Researcher: An isoleucine flanked by a histidine and an aspartate marks a loop of our target, a glycosyl transferase family 28 C-terminal domain-containing protein from Cyanophyceae.

The target is: MITVTLGTIPFAFNRAIDWLERLLSAGVISESVFVQHGTTDVSILAKYSFVTTTPIVETSFLMKTIGESRLIVSHAGQGLTRGLAAQGACFILVPRLSRYNEHIDDHQLWFARGVEKLGITHCTSLDNFEQAVKCPPPSFKGQIFDEPRLAEHLMQIYPR

The starting nanobody, numbered sequentially rather than by an antibody scheme, is: QVQLVESGGGLVQAGGSLRLSCAASGRTFNLRYMGWFRQAPGKEREFVAAIEWSDGRTYYADSVKGRFTISRDNAKNTVYLQMNSLKPEDTAVYYCAALVYDTEDQFADEKFYWGQGTQVTVSS

Computed backbone of the complex, before any changes:
């Protein structure tokens, strides 16, 4: 089973759904797919009987589903990426990009680039996405520290 | 929990201006962004503008760039949206939004809190 997780932020991530649909229509993906999609329109996936879509799930259900998956395709959320790495999942990141109105800024891209040196794969093109789905990276297990977490802690000490 | 209270909506003629305000209260130390979304009848909620709470950097949807200005008062935990050169297409319910880091769940990343919404109506 492949699990696709787009997070729950109120920005559409249509590019990730379009990429997934292209691989489904081309027969590159022919197994069960679970899609957690937040606010993103997934109606284009309705024609695939082996694709299940849900806007939001409880964390315990998501953790169980991740454990049953051979590959996780995840938006480059820092919290979810830390959870995937802590669980030793096989995963690839697709960072949301501000130029496509997928987030306010490009912090997911900077995060994905920052963890690349740890061996964590991210995709910013359909060709790279297709290759990573066909030939997934090895599972990654480890702790991930991020710079925004330290800055956030310092703001808790500072602001007032 | 973050609570958001909006004000400043109303009826205005095309080409006119409005200023929206939103005050945040509760657990505000984890704020990353405050900003505005809008929802027109029969449409999905869409991003309008945001300001980064730590450094004041601003972001705008293309449809409002040059006409709307977001600003903040950190001491009051308040964000403002100055809307100039209003068009009938700007008619919507405007929602204040706060983006915080959610650290209670290792799989949660970012969480949005919403105000109740304020109606903005632009007549031609």
């Amino acid at each position: 089973m492949i699990t696709v997780t787009l997070g729950t932020i109120p920005f559409a991530f249509n590019r990730a759904i379009d990429w997934l649909e292209r691989l489904l229509s081309a027969g590159v993906i022919s197994e069960s797919v679970f899609v957690q999609h937040g606010t993103t329109d997934v109606s284009i996936l309705a024609k695939y009987s082996f694709v299940t879509t849900t806007p939001i799930v409880e964390t315990s259900f998501l953790m169980k589903t991740i454990g049953e998956s051979r590959l996780i395709v995840s938006h480059a959320g820092q919290g979810l990426t830390r959870g995937l790495a802590a669980q030793g999942a096989c995963f690839i990141l697709v960072p949301r990009l501000s130029r496509y109105n997928e987030h306010i800024d490009d912090h997911q891209l900077w995060f994905a680039r920052g963890v690349e040196k740890l061996g964590i794969t991210h995709c910013t093109s359909l060709d790279n996405f297709e290759q990573a789905v066909k030939c997934p990276p090895p599972s990654f297990k480890g702790q991930i520290f991020d710079e925004p977490r330290l800055a956030e802690h310092l703001m808790q000490i500072y602001p007032r | 929990q973050v609570q958001l209270v909006e004000s400043g909506g109303g009826l205005v003629q095309a080409g006119g201006s409005l200023r929206l305000s939103c005050a945040a209260s509760g657990r505000t130390f984890n704020l990353r962004y405050m900003g505005w979304f809008r929802q027109a009848p029969g449409k999905e909620r869409e991003f309008v503008a945001a300001i980064e709470w730590s450094d004041g950097r601003t972001y705008y949807a293309d449809s409002v760039k040059g006409r709307f200005t977001i600003s903040r008062d950190n001491a009051k935990n308040t964000v403002y949206l100055q809307m100039n050169s209003l068009k009938p297409e700007d008619t919507a319910v405007y929602y204040c939004a706060a983006l915080v880091y959610d650290t209670e769940d290792q799989f949660a990343d970012e969480k949005f809190y919403w105000g109740q919404g304020t109606q903005v109506t632009v007549s031609s």

How does it sit?

Modeller: All structures and binding outcomes here are computed, not measured. That isoleucine, target I104, meets binder Y33, A50 and Y59. Framework aromatics cover target P10 and F11, while CDR3 reaches the target helix beginning at Q78.

Researcher: The first trial is D102S, at a CDR3 position with no stable target contact. Does predicted binding get worse or better?

Modeller: Most likely neither. Serine finds no lasting partner either. Binder E52 is no longer near the like-charged target D105, without evident benefit. The starting design remains the parent sequence, our best so far.

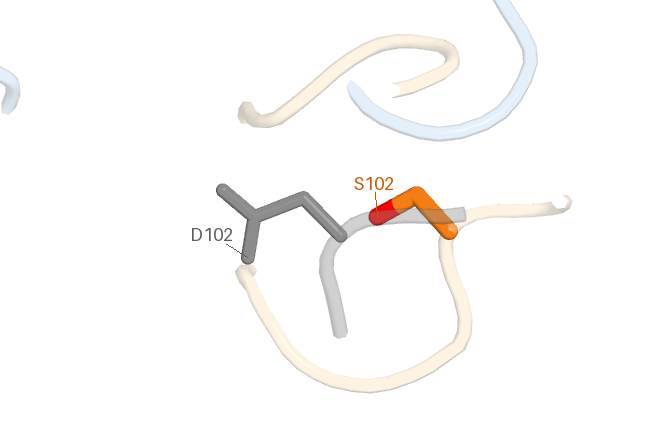
D102S, with no target residue near enough to draw; close-ups show old side chains gray, new ones orange and target residues blue. Throughout, dashed lines are the polar contacts of just the one model drawn; a bond that most other predictions lack is treated as absent in the text.

Researcher: Next is R32A/Y33M/Y101S/D109E. In CDR1, R32 forms a salt bridge with target D105 and hydrogen-bonds to target H107, while Y33 contacts target I104 and D105. In CDR3, Y101 grazes target P148, and D109 hydrogen-bonds to the target backbone at Q78 and G79. Would this bind less well than the parent sequence?

Modeller: Yes, far less well in the prediction. No reliable pose emerges. Several polar contacts are at stake together, so no single mutation can be blamed.

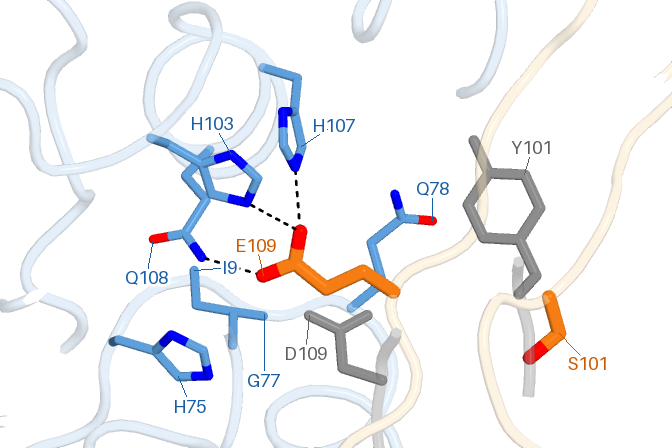
D109E and Y101S, with target residues including G77, Q78 and H107.

Researcher: In S54K/D105N/A108S/F112Q, CDR2's S54 has no steady partner. In CDR3, D105 hydrogen-bonds to target T59, A108 brushes target G79 and L80, and F112 rests on target I9 and P10. True or false: predicted binding weakens.

Modeller: True, greatly, and the binder cannot be placed confidently. Losing an aromatic ring on a nonpolar patch is a plausible cause, though it is not isolated.

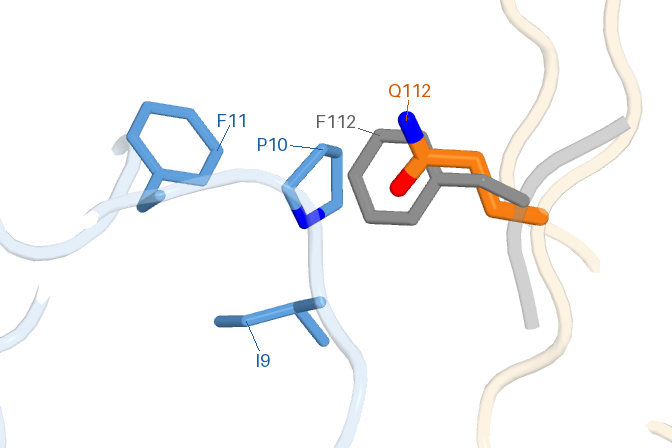
F112Q, laid onto the earlier pose, beside target I9, P10 and F11.

Researcher: N30R changes a CDR1 residue with no persistent contact. Is binding worse or better?

Modeller: Much worse, the prediction says, with no dependable pose. The contacts do not explain why.

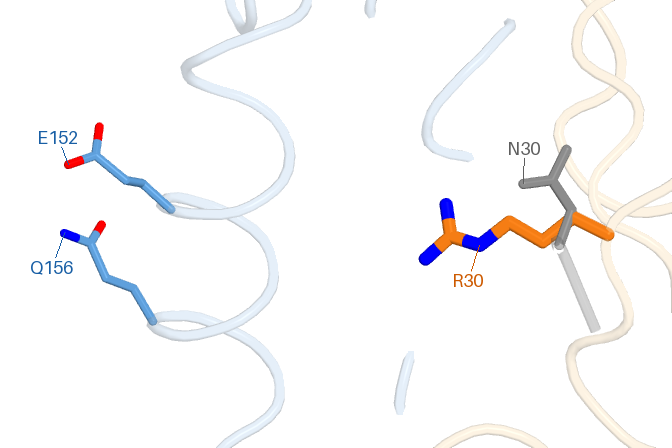
N30R with target E152 and Q156.

Researcher: Y33F removes the binder hydroxyl that hydrogen-bonds to target D105, from a ring lying against target I104. Would it bind less well?

Modeller: No, it is predicted to bind better, and becomes the parent sequence. Phenylalanine keeps the I104 packing. Perhaps the hydrogen bond did not repay the cost of taking the hydroxyl out of water.

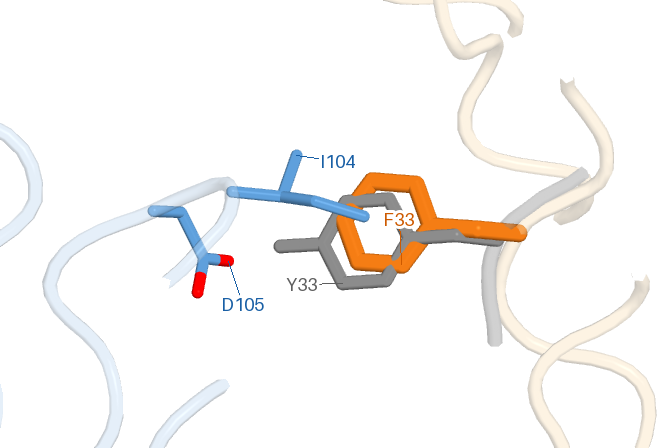
Y33F with target I104 and D105.

Researcher: R32Y replaces the binder arginine that engages target D105 and H107. True or false: it binds less tightly.

Modeller: True, much less tightly as modelled, with no trustworthy pose. In this parent sequence, tyrosine apparently cannot make up for the arginine's contacts.

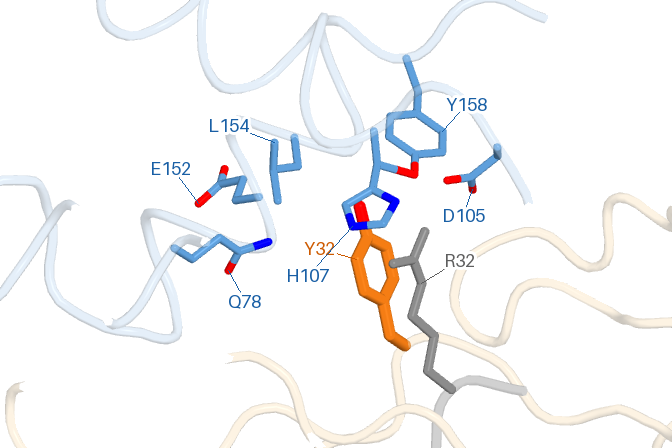
R32Y with target residues including D105, H107 and Y158.

Researcher: Now E52D/Y101L/D102S/D105N. CDR2's E52 sits near the like charges of target D105 and E152. Binder Y101 now contacts target P148 and hydrogen-bonds to target E152, binder D102 has no steady partner, and binder D105 skims target T59. Worse or better?

Modeller: Better, by prediction, and all four carry forward. The pose shifts: binder L101 lies against target L154 and Y158, and binder S102 makes a backbone hydrogen bond with target Q78. Binder D52 stays near target D105 but not E152, and binder N105 grazes target T59 and R82. New nonpolar packing and reduced repulsion may both help, but their shares are unknown.

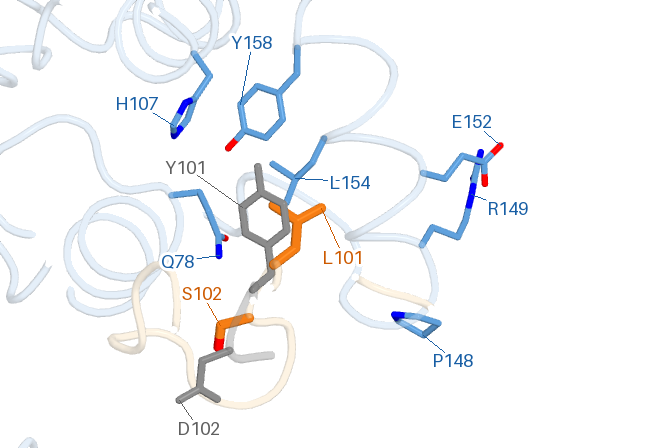
Y101L and D102S, with target residues including Q78, L154 and Y158.

Researcher: F33R replaces the binder ring now resting on target I104 and D105. Would it bind less well than the parent sequence?

Modeller: Yes, predicted binding is far poorer, without a settled pose. Arginine could in principle pair with the aspartate, but probably covers the isoleucine poorly.

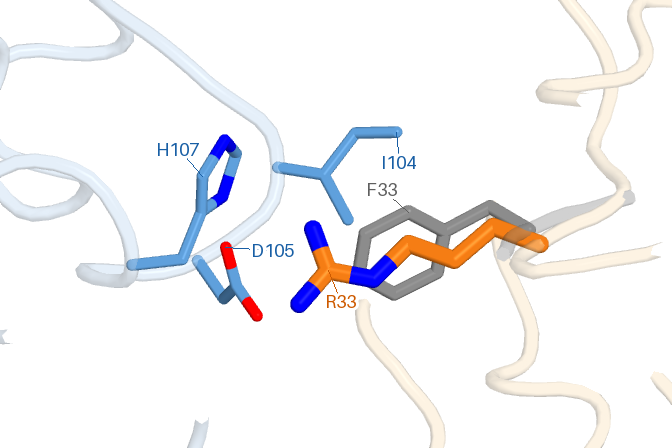
F33R, laid onto the earlier pose, with target I104, D105 and H107.

Researcher: With R32V, the outgoing binder arginine has a salt bridge to target D105 and leans on target Y158. True or false: binding is expected to weaken.

Modeller: True, by a wide margin, and no convincing pose appears. Short, nonpolar valine presumably offers that aspartate nothing in return.

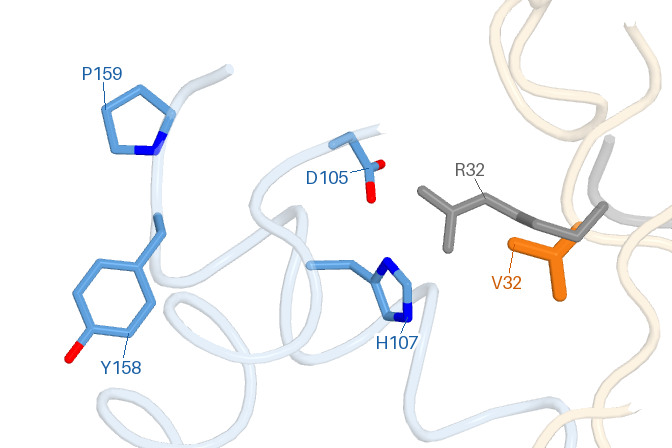
R32V with target D105, H107, Y158 and P159.

Researcher: L99I/A108V/D109G/E110Q lies wholly in CDR3. L99 brushes target H103, and A108 target Q78 and G79. Binder D109 hydrogen-bonds to target H75 and the G79 and L80 backbone, and binder E110 to target H103 and H107. Does binding get worse or better?

Modeller: Far worse, as computed, with no reliable placement. Removing both carboxylates probably undoes a hydrogen-bond network, though the other mutations may contribute.

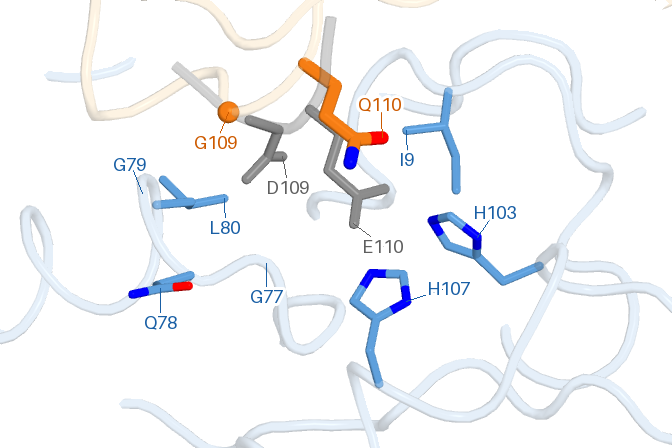
E110Q and D109G, with target residues including G79, L80, H103 and H107.

Researcher: Take F33V/S54V/D55S/D109L. Binder F33 covers target I104 and D105, binder S54 grazes target M155, binder D55 meets target R160, and binder D109 makes those same hydrogen bonds. Would this bind less well?

Modeller: Yes, far less well by prediction, and its pose is uncertain. Valine lacks the ring and leucine's side chain cannot accept hydrogen bonds; either could matter.

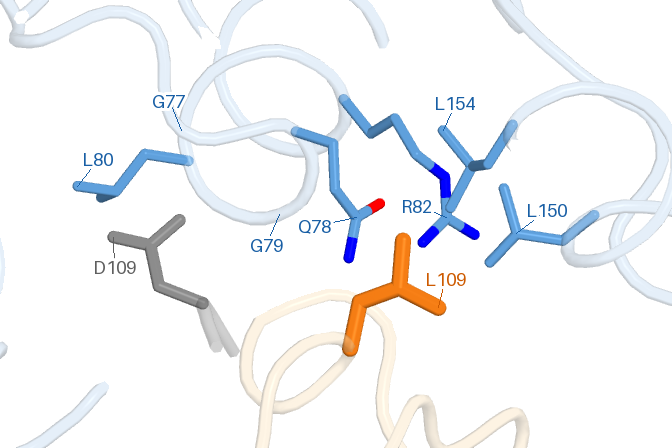
D109L, laid onto the earlier pose, with target residues including G77, Q78, G79 and L80.

Researcher: E110R reverses the charge of the binder residue bonded to target H103 and H107. True or false: it binds less tightly.

Modeller: True; modelled binding falls sharply, leaving no credible pose. Those histidines seem to favor a hydrogen-bond acceptor, whereas arginine is a bulkier donor.

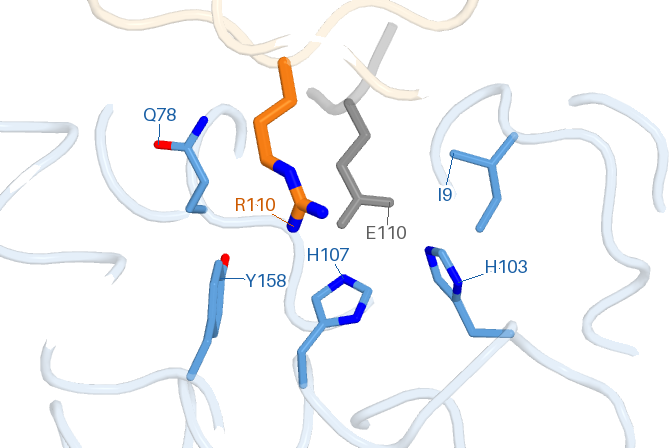
E110R, laid onto the earlier pose, with target residues including H103 and H107.

Researcher: D55Y changes the CDR2 aspartate lying against target R160. Worse or better?

Modeller: Better, the prediction indicates, so it joins the parent sequence. Tyrosine settles against target H153 as the pose shifts, while binder S102 loses its bond to target Q78. The ring's broader packing surface may outweigh that loss.

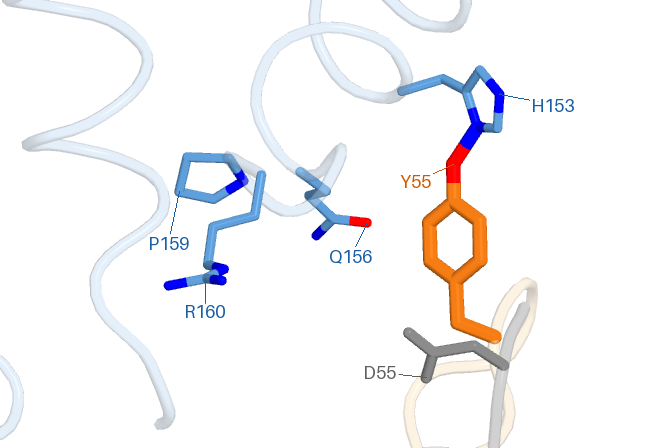
D55Y with target H153, Q156, P159 and R160.

Researcher: F33L swaps the binder ring on target I104 and D105 for a branched chain. Would it bind less well?

Modeller: Yes, the predicted loss is large. Leucine still reaches target I104 but not D105, the pose moves, and binder E110 loses a hydrogen bond to target Q108. Hydrophobicity alone seems insufficient without a flat ring.

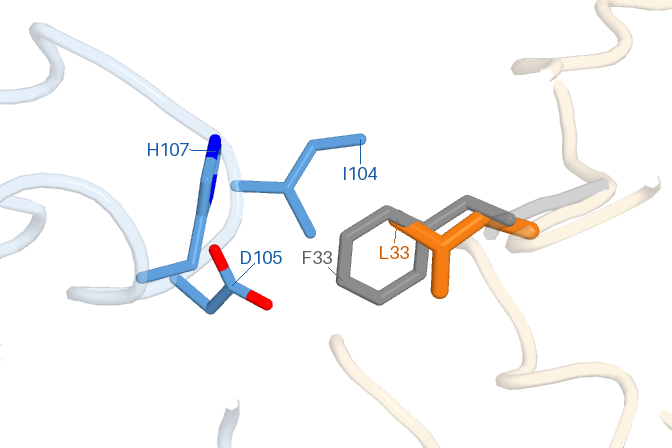
F33L with target I104, D105 and H107.

Researcher: In N30S/R32Y/E104G/K111T, binder R32 pairs with target D105 and rests on target H107. CDR1's N30 and CDR3's E104 and K111 lack steady contacts. True or false: this binds less tightly than the parent sequence.

Modeller: False; it is predicted to bind more tightly, and is kept. Binder Y32 hydrogen-bonds to target D105 and packs against it and H107. Binder G104 grazes target R82 and E147, while binder S30 and T111 have no stable partners. R32Y alone fared badly earlier, so its effect probably depends on the accompanying mutations or those inherited since.

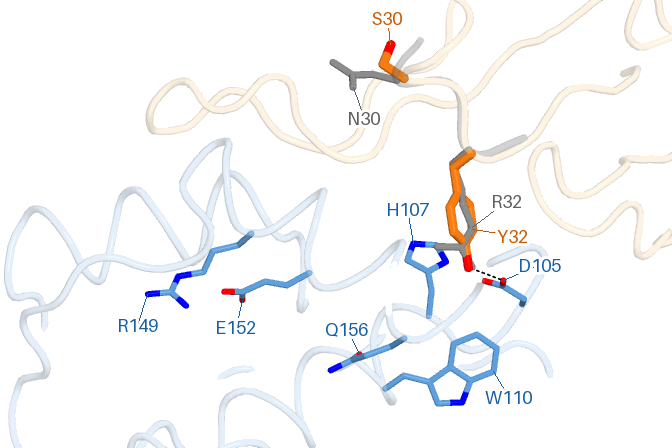
R32Y and N30S, with target residues including D105, H107 and W110.

Researcher: Which design is best overall?

Modeller: That last one, with a confidently modelled interface and far better predicted binding than the start: QVQLVESGGGLVQAGGSLRLSCAASGRTFSLYFMGWFRQAPGKEREFVAAIDWSYGRTYYADSVKGRFTISRDNAKNTVYLQMNSLKPEDTAVYYCAALVLSTGNQFADETFYWGQGTQVTVSS

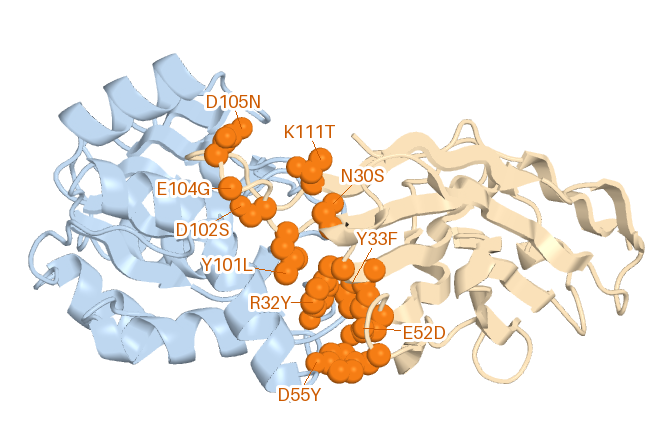
The final complex, target pale blue and binder pale orange, with side chains that differ from the start as orange spheres.

Researcher: What does this target want from a binder?

Modeller: The predictions favor aromatic rings around target I104 and D105, particularly phenylalanine at binder position 33, alongside Y59. Binder position 32 appears to need a long hydrogen-bond donor for that aspartate: arginine, or tyrosine in a suitable context. Tyrosine is also favored over aspartate at binder position 55.

In CDR3, they favor carboxylates: D109 for target H75 and the backbone of Q78 to L80, though it never changes alone, and E110 for target H103, H107 and Q108. Binder F37, F47, F112 and W114 cover the target's I9 to F11 patch, and binder F107 lies against target M63, I66 and L80, although no trial tests these rings individually.

The predictions argue against arginine at binder positions 30, 33 and 110, valine at 32, and trading the ring at 33 for an aliphatic chain.